Designing a minibinder against peptide deformylase

A cysteine in a loop, close to a helix bearing histidine and glutamate, marks the site on this target, peptide deformylase from Bacteria candidate phyla. Enzymes of this family remove the formyl group from newly made proteins. All structures and binding effects described here are computed, and none has been measured.

Target sequence: MIYLHMTKGMKILTIEDPKEEKILREKSTSVQEKELKNKEFQQFLDDLLQTAIESEEPAGGLASPQVGILKRVFYILNYDTDKWELFINPIVEPVGFKKKAIAEACLSIPNREGKVERNYRVKVKYIDRYGNRKTKKYEDLNAISIQHENDHLEGILFTDKILEE

Starting binder sequence: EETLEEKKKRLLKRARYLERRLLRRIKESGGGDGDPIAIIFYFVIKVLIELLEKTDSEEDVEFFKKIVVPIMQDFFIAA

Modelled complex:
């Protein structure tokens, strides 16, 4: 008998369901060091990535709360490298004062887009799936994606930040 | 190692998303005179979708990616 390690797409929660919106509005909790050694947690990281890849709408990122798991985890698709990057327990800090405003959309808020102003450059301290500590700087669209996903960990949605007409 | 079909599928998904968002922007800006840049890019994306669906060339897919990704970066982030 061959045991297959299979990744599974998960449901992406939306504000269209009040119960799901309540979850999306919760603050996420840190991943503990012992959880990284847990096979189910590692499987969850693979499943979260697969969910982002398989989404009907193209995803530039996906945060763990968007699949109902209130942990401080997200992925972004790096626009320069075309590769997915994982962030666990991220701390996102602005670098400099430059801002950029573009239209944002969210898989959890269907049929909405709006212009949001973000820091053009950020520094991110985080851990990878093996527990190694990382510090990297990001700019432009990658920085915008990171700030968007990081807001999900605080229960903040981009519609909270849409620029006024 | 990603196959040509997988590359096409991924790029088509991005292109079709851009098509929908550009059309939405055009409608929200009054259709006729609101956003001529969006109209131009909408036409470009529609043509690219048709060409991308028919090509069997990896070189063509890479070229189309170089057109689609910058438009995506300048107009929309979906997350």

The binder has 79 residues. On its first helix, Arg10 and Arg14 form salt bridges with target Asp82, Arg20 pairs with target Glu57, and Lys13 and Tyr17 rest on target Pro58. Its third helix meets target Tyr79 and Asp82, and its tail forms backbone hydrogen bonds on either side of target Cys106. Every mutation is in the binder, and each variant is built from and compared with the baseline, the best design so far.

1. What does Ala79→Ile do at the binder's tip, where alanine touches target His148 and makes backbone hydrogen bonds with Ala105 and Leu107? The variant ranks about the same, so the baseline stays. Isoleucine adds contact with target Glu149 but gives up the bond to Leu107, and the two effects may cancel.

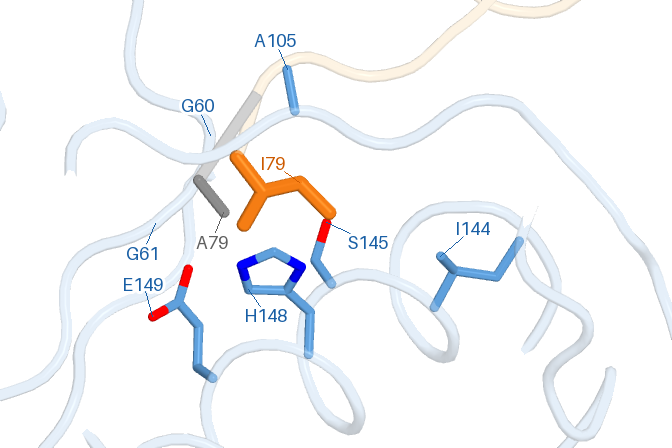
Ala79→Ile, with the old side chain in gray, the new one in orange and target residues, including Ala105, His148 and Glu149, in blue. In every panel, a dashed line is a polar contact in that particular model; the discussion ignores those that don't recur across predictions.

2. How does Arg24→Trp + Ala79→Lys fare, replacing a first-helix arginine that lies against target Asn111 and the terminal alanine beside target His148? It ranks lower and is dropped. The prediction yields no reliable placement for the binder, so contacts cannot explain the result, and neither mutation can be singled out.

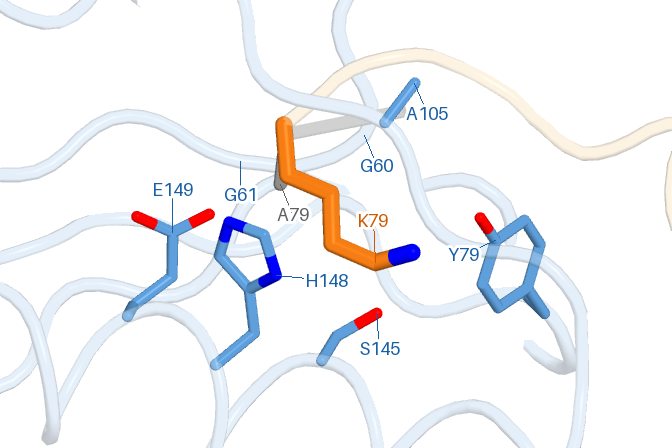
Ala79→Lys, shown with target Gly60, Ser145, His148 and Glu149.

3. What follows from Gln73→Lys in the third helix, where glutamine touches target Tyr79 and Leu141 and hydrogen-bonds to that tyrosine's backbone? This variant is expected to be a stronger binder and becomes the baseline. Lys73 forms a salt bridge with target Asp80, and binder Arg24 gains one with target Glu113. Pairing charges with this acidic surface plausibly outweighs the loss of binder Ile77's backbone bonds to target Ala103 and Ala105.

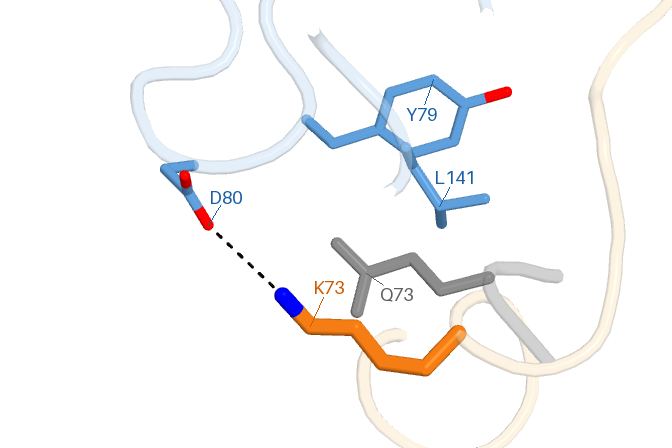
Gln73→Lys beside target Tyr79, Asp80 and Leu141.

4. In the tail, Ala78 lies against target Ala105, Cys106 and Leu107 and shares a backbone hydrogen bond with Gly60, so what comes of Ala78→Gln? The design ranks lower and is set aside. Glutamine keeps the Gly60 bond and adds one to the backbone of target Pro58, but leaves Cys106. Target Glu113 trades its salt bridge with binder Arg24 for one with Arg25. These mixed changes offer no clear cause.

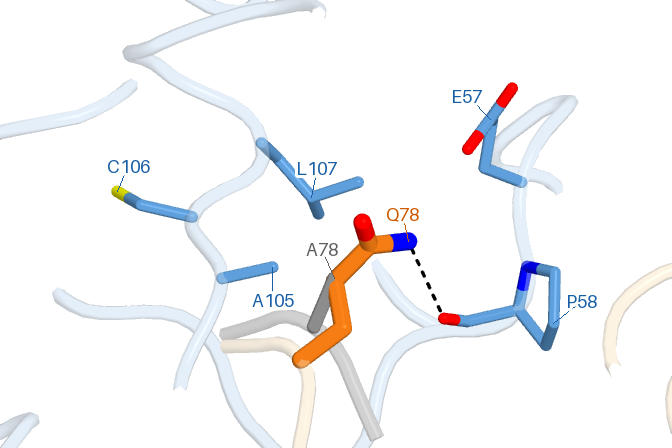
Ala78→Gln among target Pro58, Ala105, Cys106 and Leu107.

5. What is the effect of Tyr17→Val + Glu28→Tyr in the first helix, where Tyr17 rests on target Pro58 and Glu28 sits near the like charge of target Glu113? The result is expected to be a far weaker binder and is discarded. No dependable bound structure emerges. Aromatic rings stack well on proline, so the short valine may remove an important support, although the mutation at 28 could also be responsible.

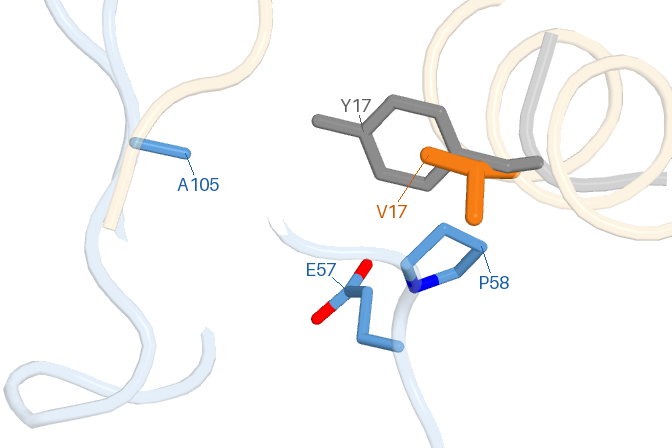
Tyr17→Val with target Glu57, Pro58 and Ala105.

6. Where does Lys13→Ser + Arg24→Ile + Lys65→His + Phe75→Glu leave the design? In the baseline, Lys13 hydrogen-bonds to the backbone of target Ile53 and Ser55, Arg24 and Lys65 pair with target Glu113 and Asp82 respectively, and Phe75 grazes target Tyr79, Ile102 and Leu141. The variant ranks lower and is not kept. Its position on the target is uncertain. Removing positive charges and adding a negative one probably suits this acidic surface poorly, but the individual effects cannot be separated.

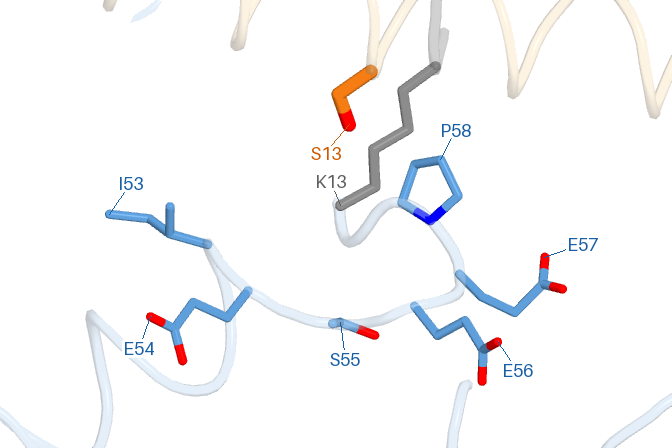
Lys13→Ser beside the target stretch from Ile53 to Pro58.

7. What happens with Ala78→Gln + Ala79→Phe, when Ala78 sits against the target's Cys106 loop and Ala79 touches target Gly61 and His148? A weaker binder is expected, and the baseline holds. The binder shifts, with Gln78 moving next to target His148 and hydrogen-bonding to Ser145, while Phe79 lies against target Glu57, Ala105 and Leu107. Glutamine thus takes roughly the terminal residue's former place, which suggests that this tail cannot fit both larger side chains in its earlier arrangement.

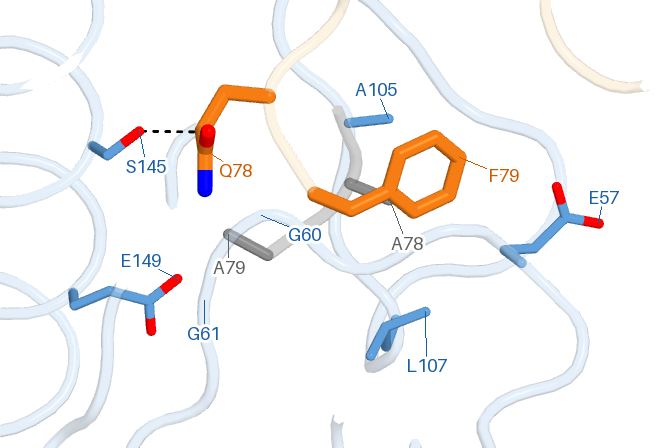
Ala78→Gln + Ala79→Phe with target Glu57, Gly60, Ala105, Leu107 and Ser145.

8. How does Lys65→Arg + Ala79→Phe compare, changing the third-helix lysine paired with target Asp82 and the alanine next to target His148? It ranks lower and is left behind. The binder again settles differently. Arg65 hydrogen-bonds to the backbone of target Tyr79 in place of the salt bridge, and Phe79 lies along the target's Pro58 and Cys106 loops, away from His148. The ring may lack room near the histidine in this tail, though neither mutation is tested alone here.

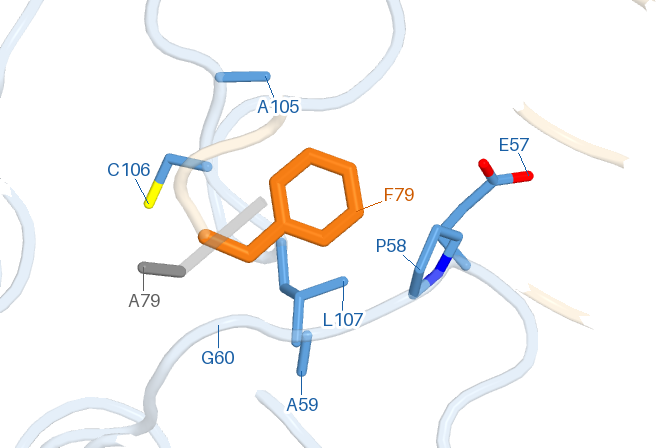
Ala79→Phe with target Glu57, Pro58, Ala59, Cys106 and Leu107.

9. Binder Arg14 and Lys65 both form salt bridges with target Asp82, so what does Arg14→Leu + Lys65→Arg bring? The variant ranks higher, and both mutations are carried forward. Leu14 rests on target Pro58. Arg65 holds the Asp82 salt bridge while hydrogen-bonding to the backbone of target Tyr79, and binder Val69 now touches that tyrosine. Arginine's broad charged group can serve both partners and leucine adds nonpolar contact, so either may contribute.

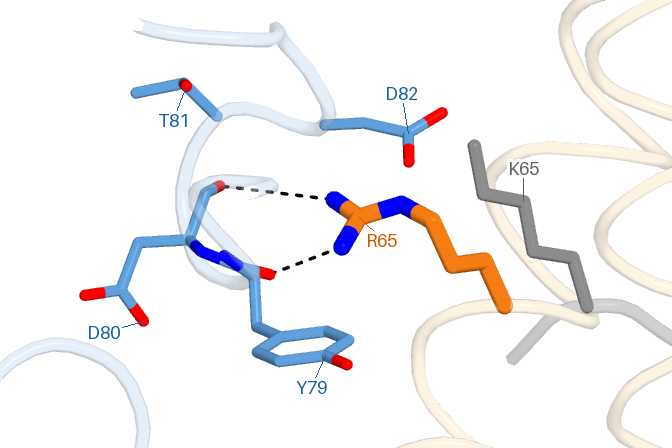
Lys65→Arg beside target Tyr79, Asp80, Thr81 and Asp82.

10. What does Tyr17→Trp change, where the binder's tyrosine lies on target Pro58? The new design is expected to be a stronger binder and takes over as the baseline. Tryptophan touches the same proline, so no new partner explains the gain. Its larger ring may cover the proline more fully, which would also fit the poor showing of the variant containing Val17.

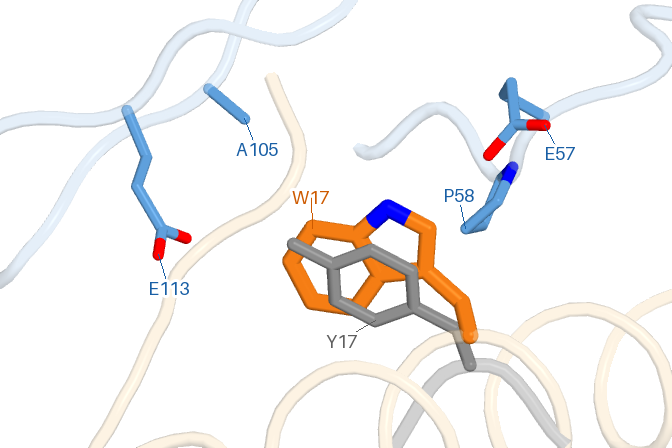
Tyr17→Trp with target Glu57, Pro58, Ala105 and Glu113.

11. What results from Arg21→Ser + Phe76→Gly + Ala78→Gln + Ala79→Gln? Beforehand, first-helix Arg21 pairs with target Glu113, Phe76 in the tail touches target Ala103 and Glu113, and the alanines at 78 and 79 meet target Pro58 and His148 respectively. The combination ranks higher, and all four mutations join the baseline. Ser21 hydrogen-bonds to Glu113, Gly76 makes only faint contact, and Gln78 adds contact with target Ala105. Gln79 hydrogen-bonds to target Ser145 and Glu149, while binder Phe75 gains a backbone bond to target Ala103. Glycine may let the tail seat its larger residues, but no single mutation can take the credit.

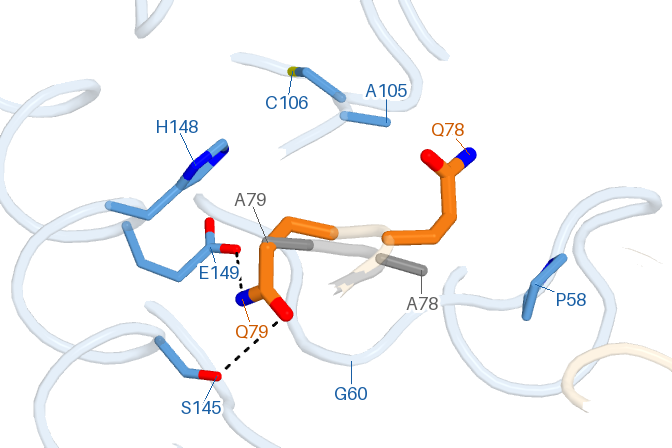
Ala78→Gln + Ala79→Gln among target Pro58, Ala105, Ser145, His148 and Glu149.

12. How does the design respond to Val69→Ile, at a third-helix position touching target Tyr79? Its rank is essentially unchanged, and valine stays. Isoleucine meets the same tyrosine and gains no other partner, so the extra carbon seems to add little.

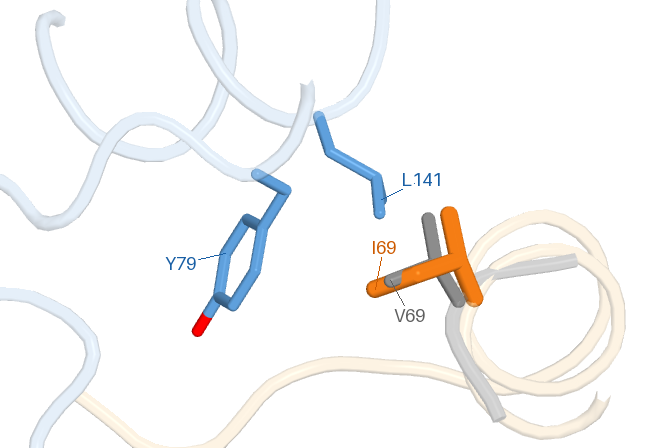
Val69→Ile near target Tyr79 and Leu141.

13. What about Gln79→Phe, replacing the glutamine that touches target Gly60 and His148 and hydrogen-bonds to Ser145 and Glu149? This is expected to be a weaker binder, so the baseline keeps glutamine. The ring contacts target Glu104, Ile144, Ser145 and His148, but the side-chain hydrogen bonds disappear, and binder Ile77 moves from target Ile102 to target Tyr79. In this setting, the new packing apparently does not repay the lost bonds and the disturbance to the tail.

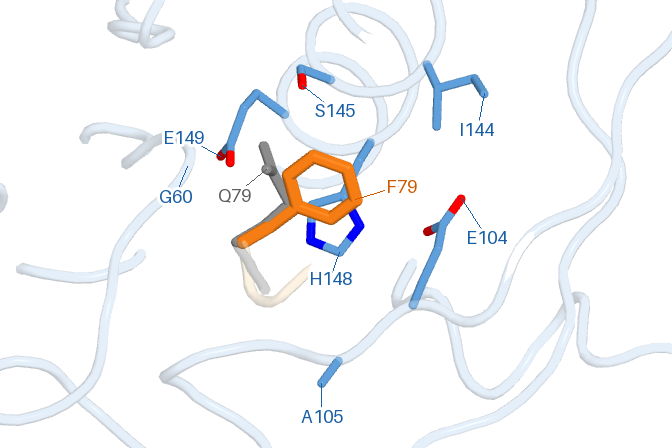
Gln79→Phe with target Glu104, Ile144, Ser145, His148 and Glu149.

14. What does Ile77→Gly do, where isoleucine lies against target Ile102 and Glu104 and makes backbone bonds with Ala103 and Ala105? The variant ranks far lower and is rejected. Gly77 only brushes Ala103, binder Phe75 loses its bond to that residue, and the tail's glutamines find different partners. The likely cause is that a nonpolar anchor is removed with nothing to fill its place.

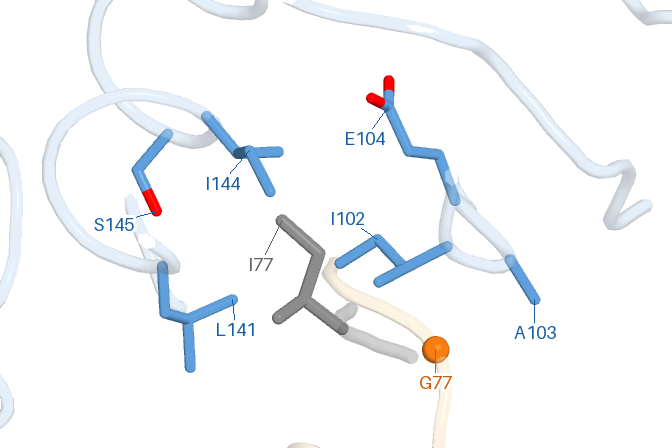
Ile77→Gly with target Ile102, Ala103, Glu104, Leu141 and Ile144.

15. How does Arg24→Tyr turn out, given the arginine's salt bridge with target Glu113? It ranks about level with the baseline, which remains in place. Tyrosine finds no lasting contact, and binder Ser21 also loses its hydrogen bond to Glu113. These polar links therefore appear to matter little in this design.

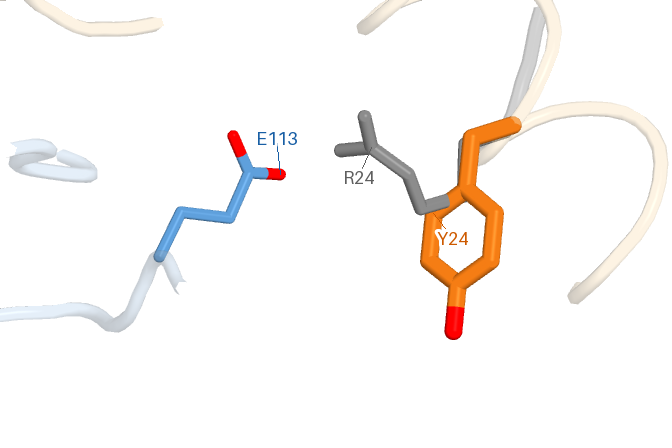
Arg24→Tyr shown with target Glu113.

16. What comes of Ile77→Gly + Gln79→Phe, changing both the isoleucine on target Ile102 and Glu104 and the glutamine bonded to target Ser145 and Glu149? The pair is expected to make a stronger binder and is kept, although each mutation alone ranks below the same baseline. Gly77 retains the backbone bonds to target Ala103 and Ala105. Phe79 now reaches target Ile102 and Leu141 as well as Glu104, Ile144, Ser145 and His148, and Gln78 gains a hydrogen bond to the backbone of target Pro58. Isoleucine and phenylalanine probably compete for one pocket: glycine makes room, and the ring replaces the missing anchor.

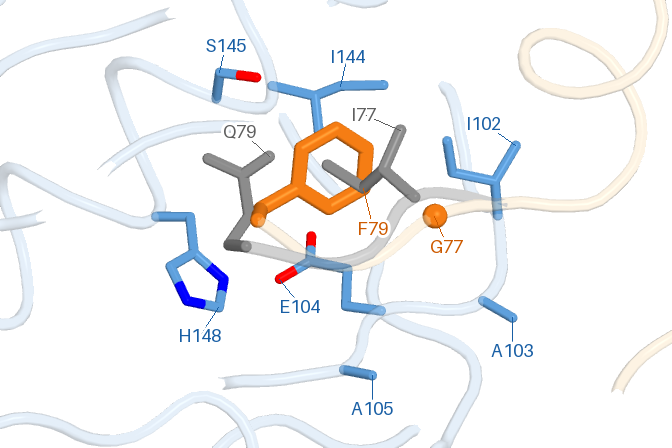
Ile77→Gly + Gln79→Phe among target Ile102, Ala103, Ala105, Ile144 and His148.

Variant 16 is the best design overall. It ranks far higher than the start, and its interface is predicted with confidence. It carries Arg14→Leu + Tyr17→Trp + Arg21→Ser + Lys65→Arg + Gln73→Lys + Phe76→Gly + Ile77→Gly + Ala78→Gln + Ala79→Phe.

Final binder sequence: EETLEEKKKRLLKLARWLERSLLRRIKESGGGDGDPIAIIFYFVIKVLIELLEKTDSEEDVEFFRKIVVPIMKDFGGQF

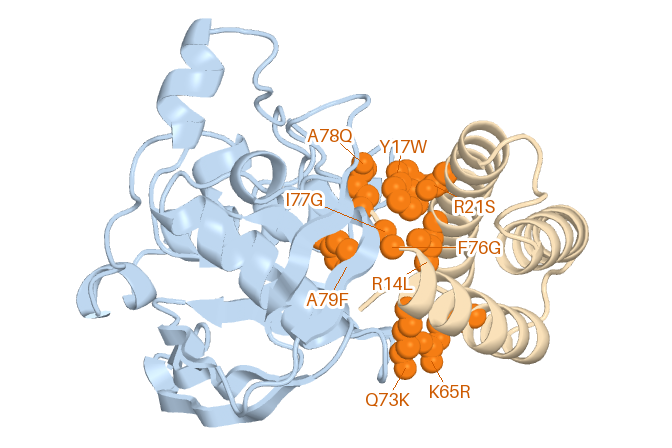
The final complex, with the target in pale blue, the binder in pale orange and the side chains that differ from the start as orange spheres.

The predictions favor a binder whose tail makes backbone hydrogen bonds with target Gly60, Gly61, Ala103 and Ala105 and places one large nonpolar side chain against target Ile102. The best arrangement found is binder Phe79 with Gly77, followed by Ile77 with a hydrogen-bonding Gln79. Glutamine at 78 depends on its surroundings, ranking lower alone but fitting the remodelled tail that includes Gly76.

On the helices, the predictions favor a large aromatic ring at binder position 17 over target Pro58, with tryptophan ahead of tyrosine. They also favor positive side chains along the acidic surface: binder Arg10 and Arg65 at target Asp82, Arg20 at target Glu57, and Lys13 at the backbone of target Ile53 and Ser55. Lysine is preferred to glutamine at binder position 73, although in the final model it lies against target Asp140 and Leu141 and no longer pairs with Asp80. Binder positions 24 and 69 tolerate tyrosine and isoleucine respectively, without gain.

The changes to avoid, by these predictions, are bulky nonpolar side chains at both 77 and 79, and removal of Ile77 without a replacement anchor. Shrinking the ring at 17 and stripping several positive charges also look unfavorable, though that evidence comes only from combined mutations.